# Mutating a nanobody against the bacterial protease Prp

Target, ribosomal processing cysteine protease Prp: MIKVHLIKKDDQYISLEVVGHANYAEHGQDLVCAAVSAIVIGGFNAFNDSDIKSIELKEGYAFVEVDLNKGQEVLKVLEIQLKTLEESYPKYIKIK

Starting nanobody: EVQLVESGGGLVQAGGSLRLSCVASGITFYLYVMAWYRQPPGNERDWVATIFKRRTNYADSVKGRFTVSRDNAKNTLYLQMNSLEPEDTATYYCWDFLRNIWGQGTLVTVSS

Structure prediction before any mutation:
């Protein structure tokens, strides 16, 4: 199962953590992993470098933290895209 | 079809240096996140370094000794390894985040 942790504070997006999107062994999971990987890469590429406080990317793990009031529209799009996947594939992805 | 091909491995004395290359064929623009992993003999594959745009991250065991870089015009990822130790002996793999594909690996052997 892919786990997504999205942190907001005072209606501001702070960070996004995605875990488990490289598990291609299970039937059905591979489609959701591919979709999540594309969403993460596309979204993370959409940030201005100056918006990113910290970022970590490795197999099955993606994390970004933004500076205050930065990167808000990108994180909003990422939230919407990942929630769209969760509605369609609740067995394979969970957003907290 | 995308392929990753590592090269530059070999036998080197402890304290020495080696530069690995990973050439990506069949792809262009979307190599924004690339990484090096290594698999020591008889062990699991370990993360070594990641590059995203101009940001780099390193495993604690290689910080200050290894440098990851890339030439996007040549679709080539590099790993400069300095002050090599016998514990760095492993097969080194490059990895593409977006496509979750691995190269075939290049063997580095560090003798004491």
């Amino acid at each position: 199962m892919i786990k997504v942790h999205l942190i907001k504070k005072d209606d501001q997006y702070i960070s996004l953590e995605v875990v488990g999107h490289a598990n291609y062994a299970e039937h059905g999971q591979d489609l959701v992993c591919a979709a999540v990987s594309a969403i993460v890469i596309g979204g993370f590429n959409a940030f201005n470098d100056s918006d990113i406080k910290s970022i970590e990317l490795k197999e099955g793990y993606a994390f970004v933290e933004v500076d205050l009031n930065k990167g808000q529209e990108v994180l909003k799009v990422l939230e919407i895209q990942l929630k769209t996947l969760e509605e369609s594939y609740p067995k394979y992805i969970k957003i907290k | 079809e995308v392929q990753l091909v590592e090269s530059g491995g070999g036998l080197v004395q402890a304290g020495g240096s080696l530069r690995l290359s990973c050439v990506a064929s069949g792809i262009t623009f979307y190599l924004y996140v690339m990484a090096w992993y290594r698999q020591p003999p008889g062990n699991e594959r370990d993360w070594v370094a990641t590059i995203f745009k101009r940001r780099t991250n390193y495993a604690d065991s290689v910080k200050g000794r290894f440098t990851v870089s890339r030439d996007n015009a040549k679709n080539t990822l590099y790993l400069q390894m300095n002050s090599l130790e016998p514990e760095d002996t492993a097969t080194y793999y490059c990895w593409d985040f977006l496509r979750n594909i691995w190269g075939q690996g290049t063997l580095v052997t560090v003798s004491s």

The target site combines a helical surface, including Ile41, Phe44, Asn45 and Asp49, with the strand from Ile55 to Lys58 and neighboring loops. Each chain is numbered sequentially, without an antibody numbering scheme. All structures, and all gains or losses in binding, are computed rather than measured. Each variant is built on and compared with the current lead, initially the starting nanobody.

## 1. F52D

Would F52D likely compromise the binder's hold on the target?

Result: Yes, the predicted hold is far weaker. In CDR2, Phe52 lies against target Phe44, Asn45, Ile55 and Leu57. Aspartate yields no reliable bound structure, plausibly because a short, charged side chain suits this largely hydrophobic patch poorly.

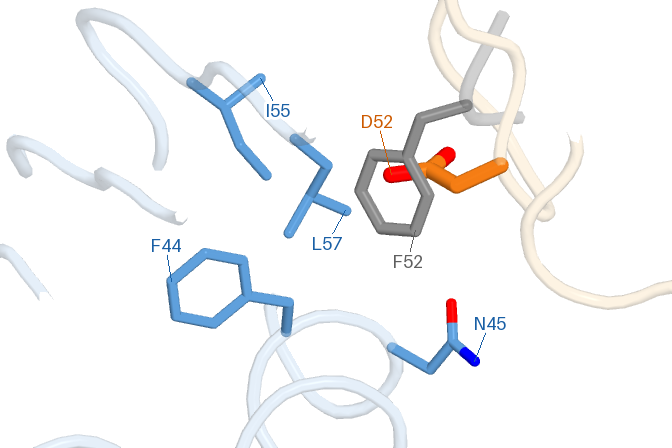
F52D, with the old side chain gray, the new one orange, and target Phe44, Asn45, Ile55 and Leu57 blue. These views use one predicted model apiece and draw its polar contacts as dashes; the text counts only contacts that most of the models share.

## 2. K53R

Is binding better after K53R, or not?

Result: Better, by prediction, and this variant becomes the current lead. Arginine keeps the CDR2 lysine's hydrogen bonds to the target backbone at Asn45 and Phe47 and adds a salt bridge to target Asp49. Its broad guanidinium group may help it reach several partners at once.

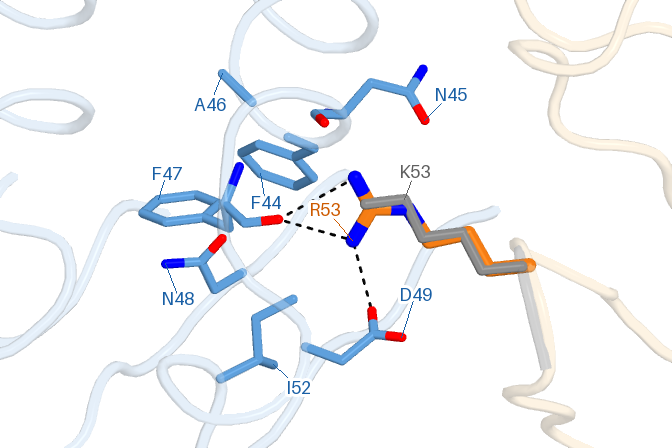
K53R beside target Asn45, Phe47 and Asp49.

## 3. R53L+F97Q

Does R53L+F97Q weaken or strengthen association with the target?

Result: It greatly weakens the modelled association. Binder Leu53 still touches target Asn45 but cannot make arginine's hydrogen bonds or salt bridge. In CDR3, Gln97 trades the ring's contacts with target His21, Ile41, Leu57 and Lys58 for a hydrogen bond to Ser37. Either mutation, or both, could be responsible.

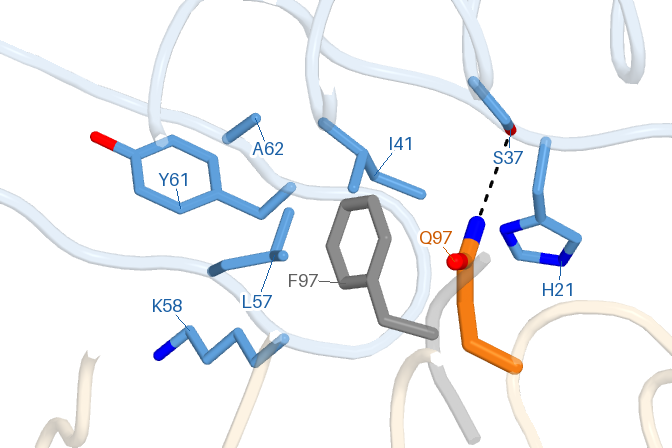
F97Q among target His21, Ser37, Ile41 and Leu57.

## 4. F52H

Does the F52H variant lose affinity for the target?

Result: Yes, predicted affinity falls. Histidine stays against target Phe44 and Leu57 and hydrogen-bonds to Asn45, but no longer reaches Ile55. The new bond apparently cannot replace the coverage of a larger, nonpolar ring.

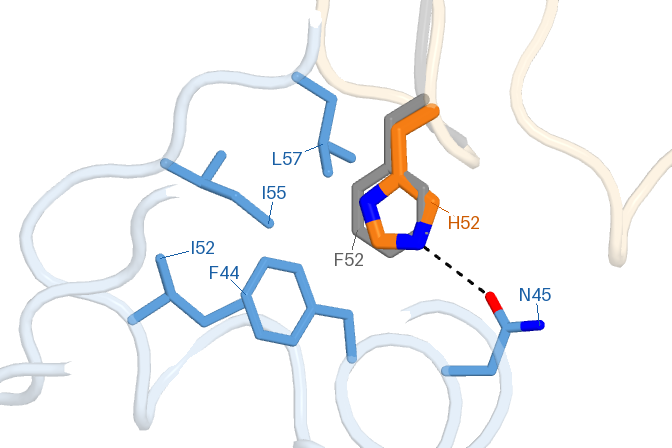
F52H with target Phe44, Asn45, Ile55 and Leu57.

## 5. V33N

How does V33N rate as a change to binding?

Result: Harmful, according to the prediction. Val33 in CDR1 touches target Ile41 and Leu57. Asparagine gives up the first for a hydrogen bond to target Asn45, and some CDR3 contacts disappear too. A polar amide may be unwelcome beside these hydrophobic residues.

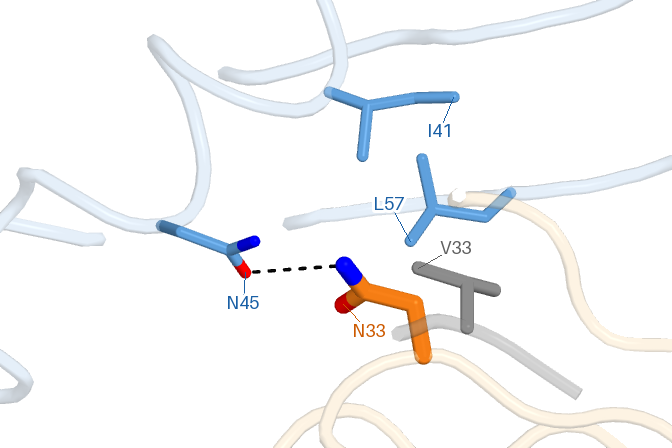
V33N near target Ile41, Asn45 and Leu57.

## 6. R53H

Is there any binding benefit from R53H?

Result: None; it is a predicted liability. Histidine hydrogen-bonds to target Asn45 but loses arginine's bonds to the target backbone and its salt bridge to Asp49. Shorter and usually uncharged, it probably cannot span the same partners.

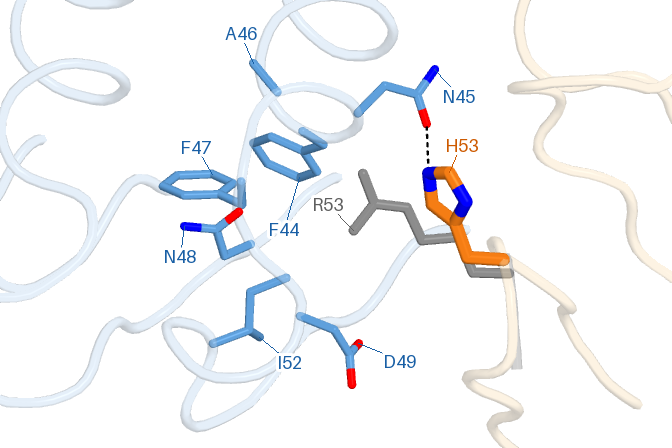
R53H beside target Asn45, Phe47 and Asp49.

## 7. R55F

Is R55F likely to loosen the binder's hold?

Result: No, the hold is expected to tighten, and R55F joins K53R in the current lead. Arg55 in CDR2 hydrogen-bonds to the target backbone at Asp49 and Ile52 and touches Ile52 and Ile55. Phenylalanine gives up the bonds but rests against all of these residues, suggesting that nonpolar coverage matters more here.

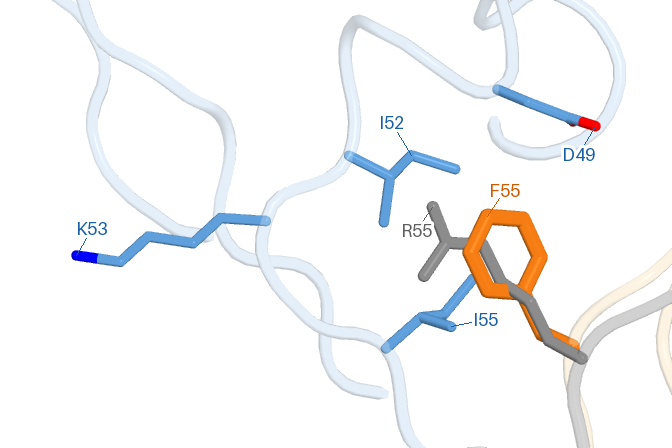
R55F with target Asp49, Ile52 and Ile55.

## 8. N100I

Does binding improve after N100I, or not?

Result: It does not; computed binding is worse. Asn100 in CDR3 sits against target Tyr24, whereas isoleucine finds no lasting partner. Nearby binder residues also lose contact with target Ser37 and Ala38, so the branched side chain may unsettle the loop.

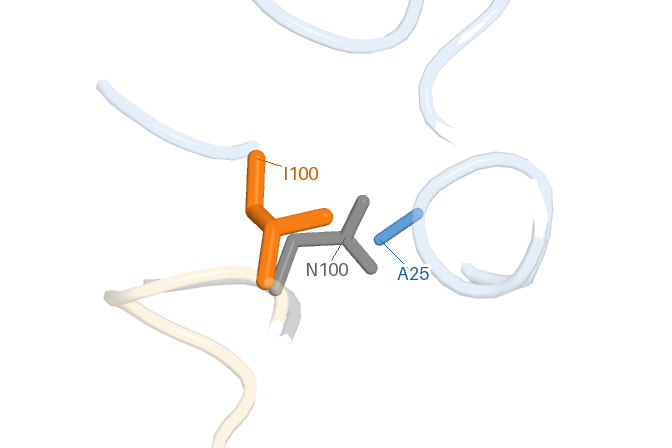
N100I near target Ala25, with the old binder overlaid on the new pose.

## 9. F55H+F97A

Does F55H+F97A weaken or strengthen the association?

Result: It weakens the predicted association. Binder His55 keeps target Ile52 and Ile55 but loses Asp49. Binder Ala97 only grazes target Ile41, where phenylalanine also reaches His21, Ser37, Val40 and Leu57. Reduced hydrophobic contact is a plausible cause, though each mutation's share is unknown.

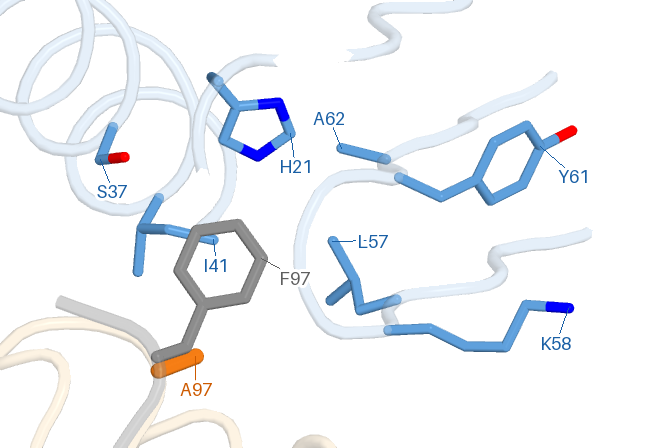
F97A among target His21, Ser37, Ile41 and Leu57.

## 10. T50L

Does T50L cost the binder affinity?

Result: Yes, a large loss is predicted. Thr50 in CDR2 both touches target Leu57 and hydrogen-bonds to its backbone. Leucine keeps the contact but lacks a hydroxyl for the bond. Binder Asn57 also loses its bond to the target backbone at Ile55, and binder Trp47 leaves target Lys58, suggesting a poorer fit along the strand.

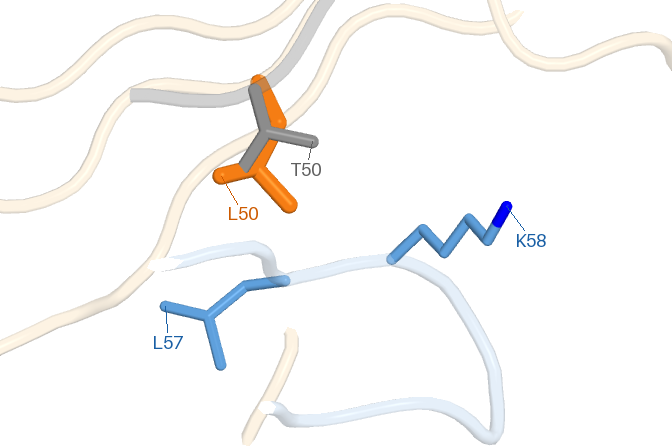
T50L beside target Leu57 and Lys58.

## 11. N100M

How would you rate the effect of N100M on binding?

Result: It is expected to be harmful. Methionine touches target Ala34 in place of Tyr24, and binder Leu31 loses its contacts with target Asn45. Both hydrophobic replacements for binder Asn100 abandon the tyrosine, hinting that the compact amide fits there better.

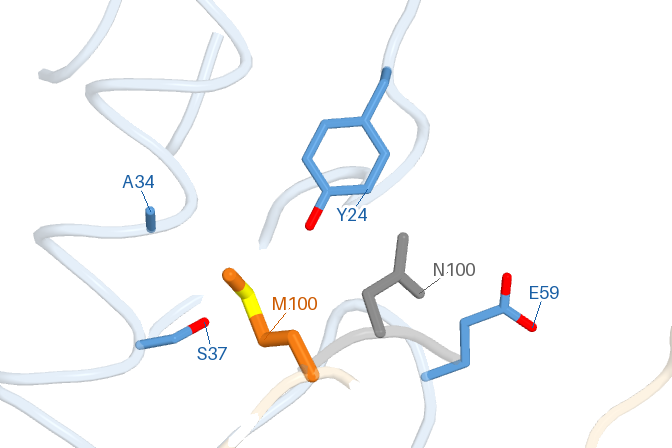
N100M with target Tyr24 and Ala34.

## 12. R53K+F97M

Does R53K+F97M bring any binding benefit?

Result: Neither benefit nor harm is predicted, so the current lead stays. Binder Lys53 loses the bond to the target backbone at Phe44 but keeps the others, and here it does form the salt bridge to Asp49, so that bridge is not unique to arginine. Binder Met97 covers less than phenylalanine yet retains target Ile41 and Leu57. Together they seem to preserve the essential chemistry.

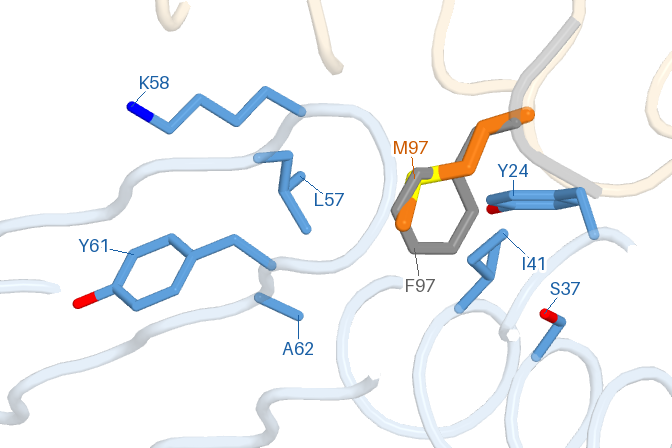
F97M near target Ser37, Ile41 and Leu57.

## 13. F97Q

Would F97Q alone likely compromise the binder's hold?

Result: Yes, the modelled hold weakens. Glutamine keeps target Ile41 but loses His21, Ser37, Val40 and Leu57. This variant isolates binder position 97 and supports the inference that it needs a sizeable hydrophobic side chain.

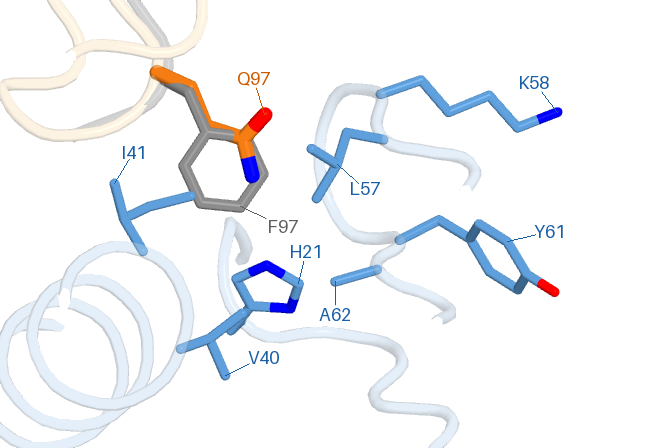
F97Q among target His21, Val40, Ile41 and Leu57.

## 14. V33A+N57Q

Is binding better after V33A+N57Q, or not?

Result: Yes, predicted binding is better, and both mutations enter the current lead. Binder Ala33 merely brushes valine's partners, target Ile41 and Leu57. In CDR2, the longer Gln57 keeps asparagine's contact with target Glu56 and bond to the Ile55 backbone, and adds a bond to the Leu57 backbone. Binder Phe52 and Phe97 also gain target Ile41 and Ala62, respectively. The added bond, the room left by alanine, or both may contribute.

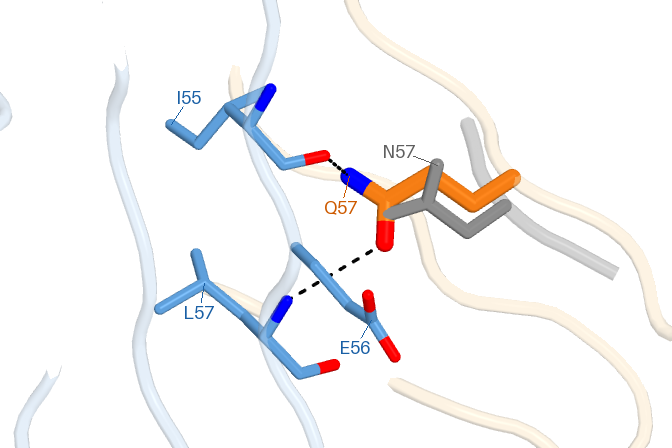
N57Q alongside target Ile55, Glu56 and Leu57.

## 15. W95G

Does the W95G variant lose affinity?

Result: Yes, computed affinity drops sharply. Trp95 in CDR3 lies against target Lys58 and Glu59, while glycine makes no stable contact. Binder Phe52 and Phe97 lose some contacts too, so the large indole may also support the surrounding interface.

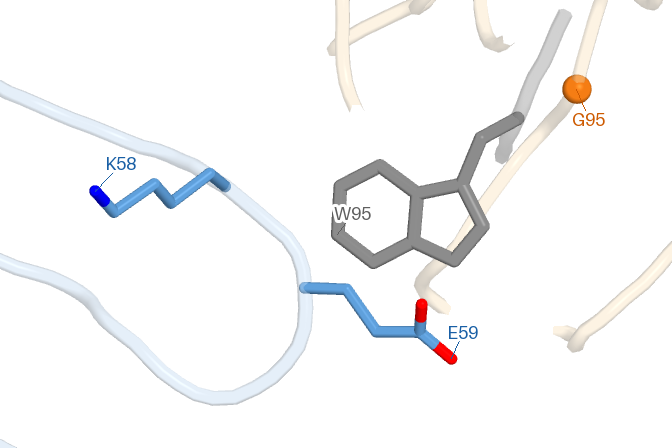
W95G beside target Lys58 and Glu59.

## 16. R54S

How does R54S rate for binding?

Result: About neutral in the prediction, leaving the current lead unchanged. Arg54 in CDR2 forms a salt bridge with target Asp49, and serine substitutes a hydrogen bond. The charge seems dispensable, perhaps because binder Arg53 also pairs with that aspartate.

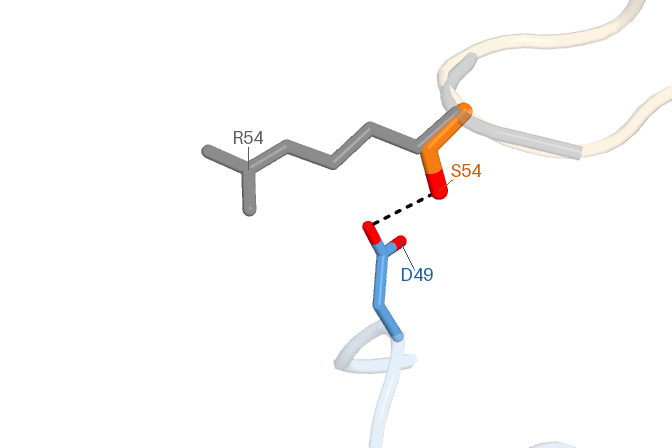
R54S next to target Asp49.

## 17. L31A

Is any binding gained from L31A?

Result: No real gain or loss is expected, and the current lead stays. Alanine loses the CDR1 leucine's side-chain contact with target Asn45 but keeps the hydrogen bond from its own backbone to that residue. The larger side chain apparently adds little.

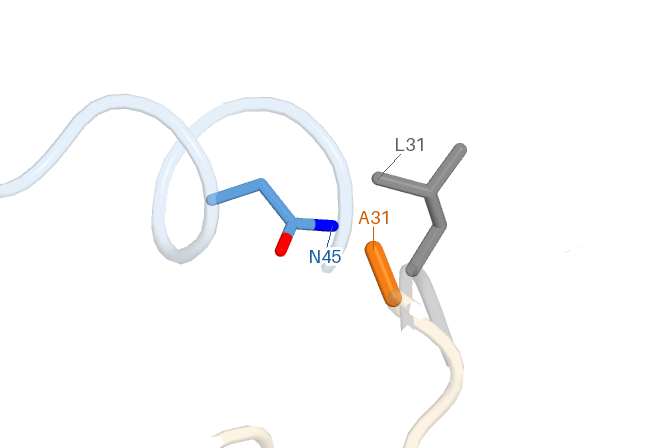
L31A next to target Asn45.

## The final design and what Prp wants

The best design overall carries V33A+K53R+R55F+N57Q. It is predicted to bind far better than the starting nanobody, with a confidently modelled interface.

Final sequence: EVQLVESGGGLVQAGGSLRLSCVASGITFYLYAMAWYRQPPGNERDWVATIFRRFTQYADSVKGRFTVSRDNAKNTLYLQMNSLEPEDTATYYCWDFLRNIWGQGTLVTVSS

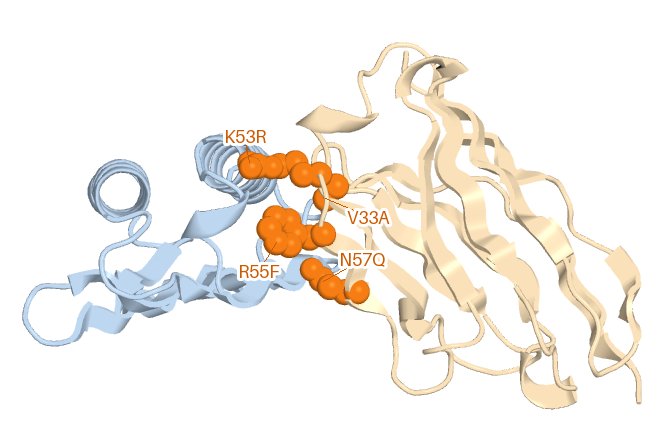
The final complex, with the target pale blue, the binder pale orange and the side chains that differ from the start as orange spheres.

The predictions favor large hydrophobic side chains at the center of the interface. Binder Phe52 and Phe97 cover the patch around target Ile41 and Leu57, binder Phe55 meets target Ile52 and Ile55, and binder Trp95 lies along target Lys58 and Glu59.

Around these, they favor hydrogen bonds to the target backbone. The binder's small Thr50 and longer Gln57 engage the strand, while a long, positive residue at binder position 53, preferably arginine, reaches the backbone near target Asn45 and pairs with Asp49. The binder's Gln57 and Ala33 are supported only as a pair, and its positions 31 and 54 tolerate alanine and serine, respectively.

In the binder, the predictions argue against polar replacements at 33, 52 or 97, histidine at 53, leucine at 50, hydrophobic replacements for Asn100, and removing the ring of Trp95.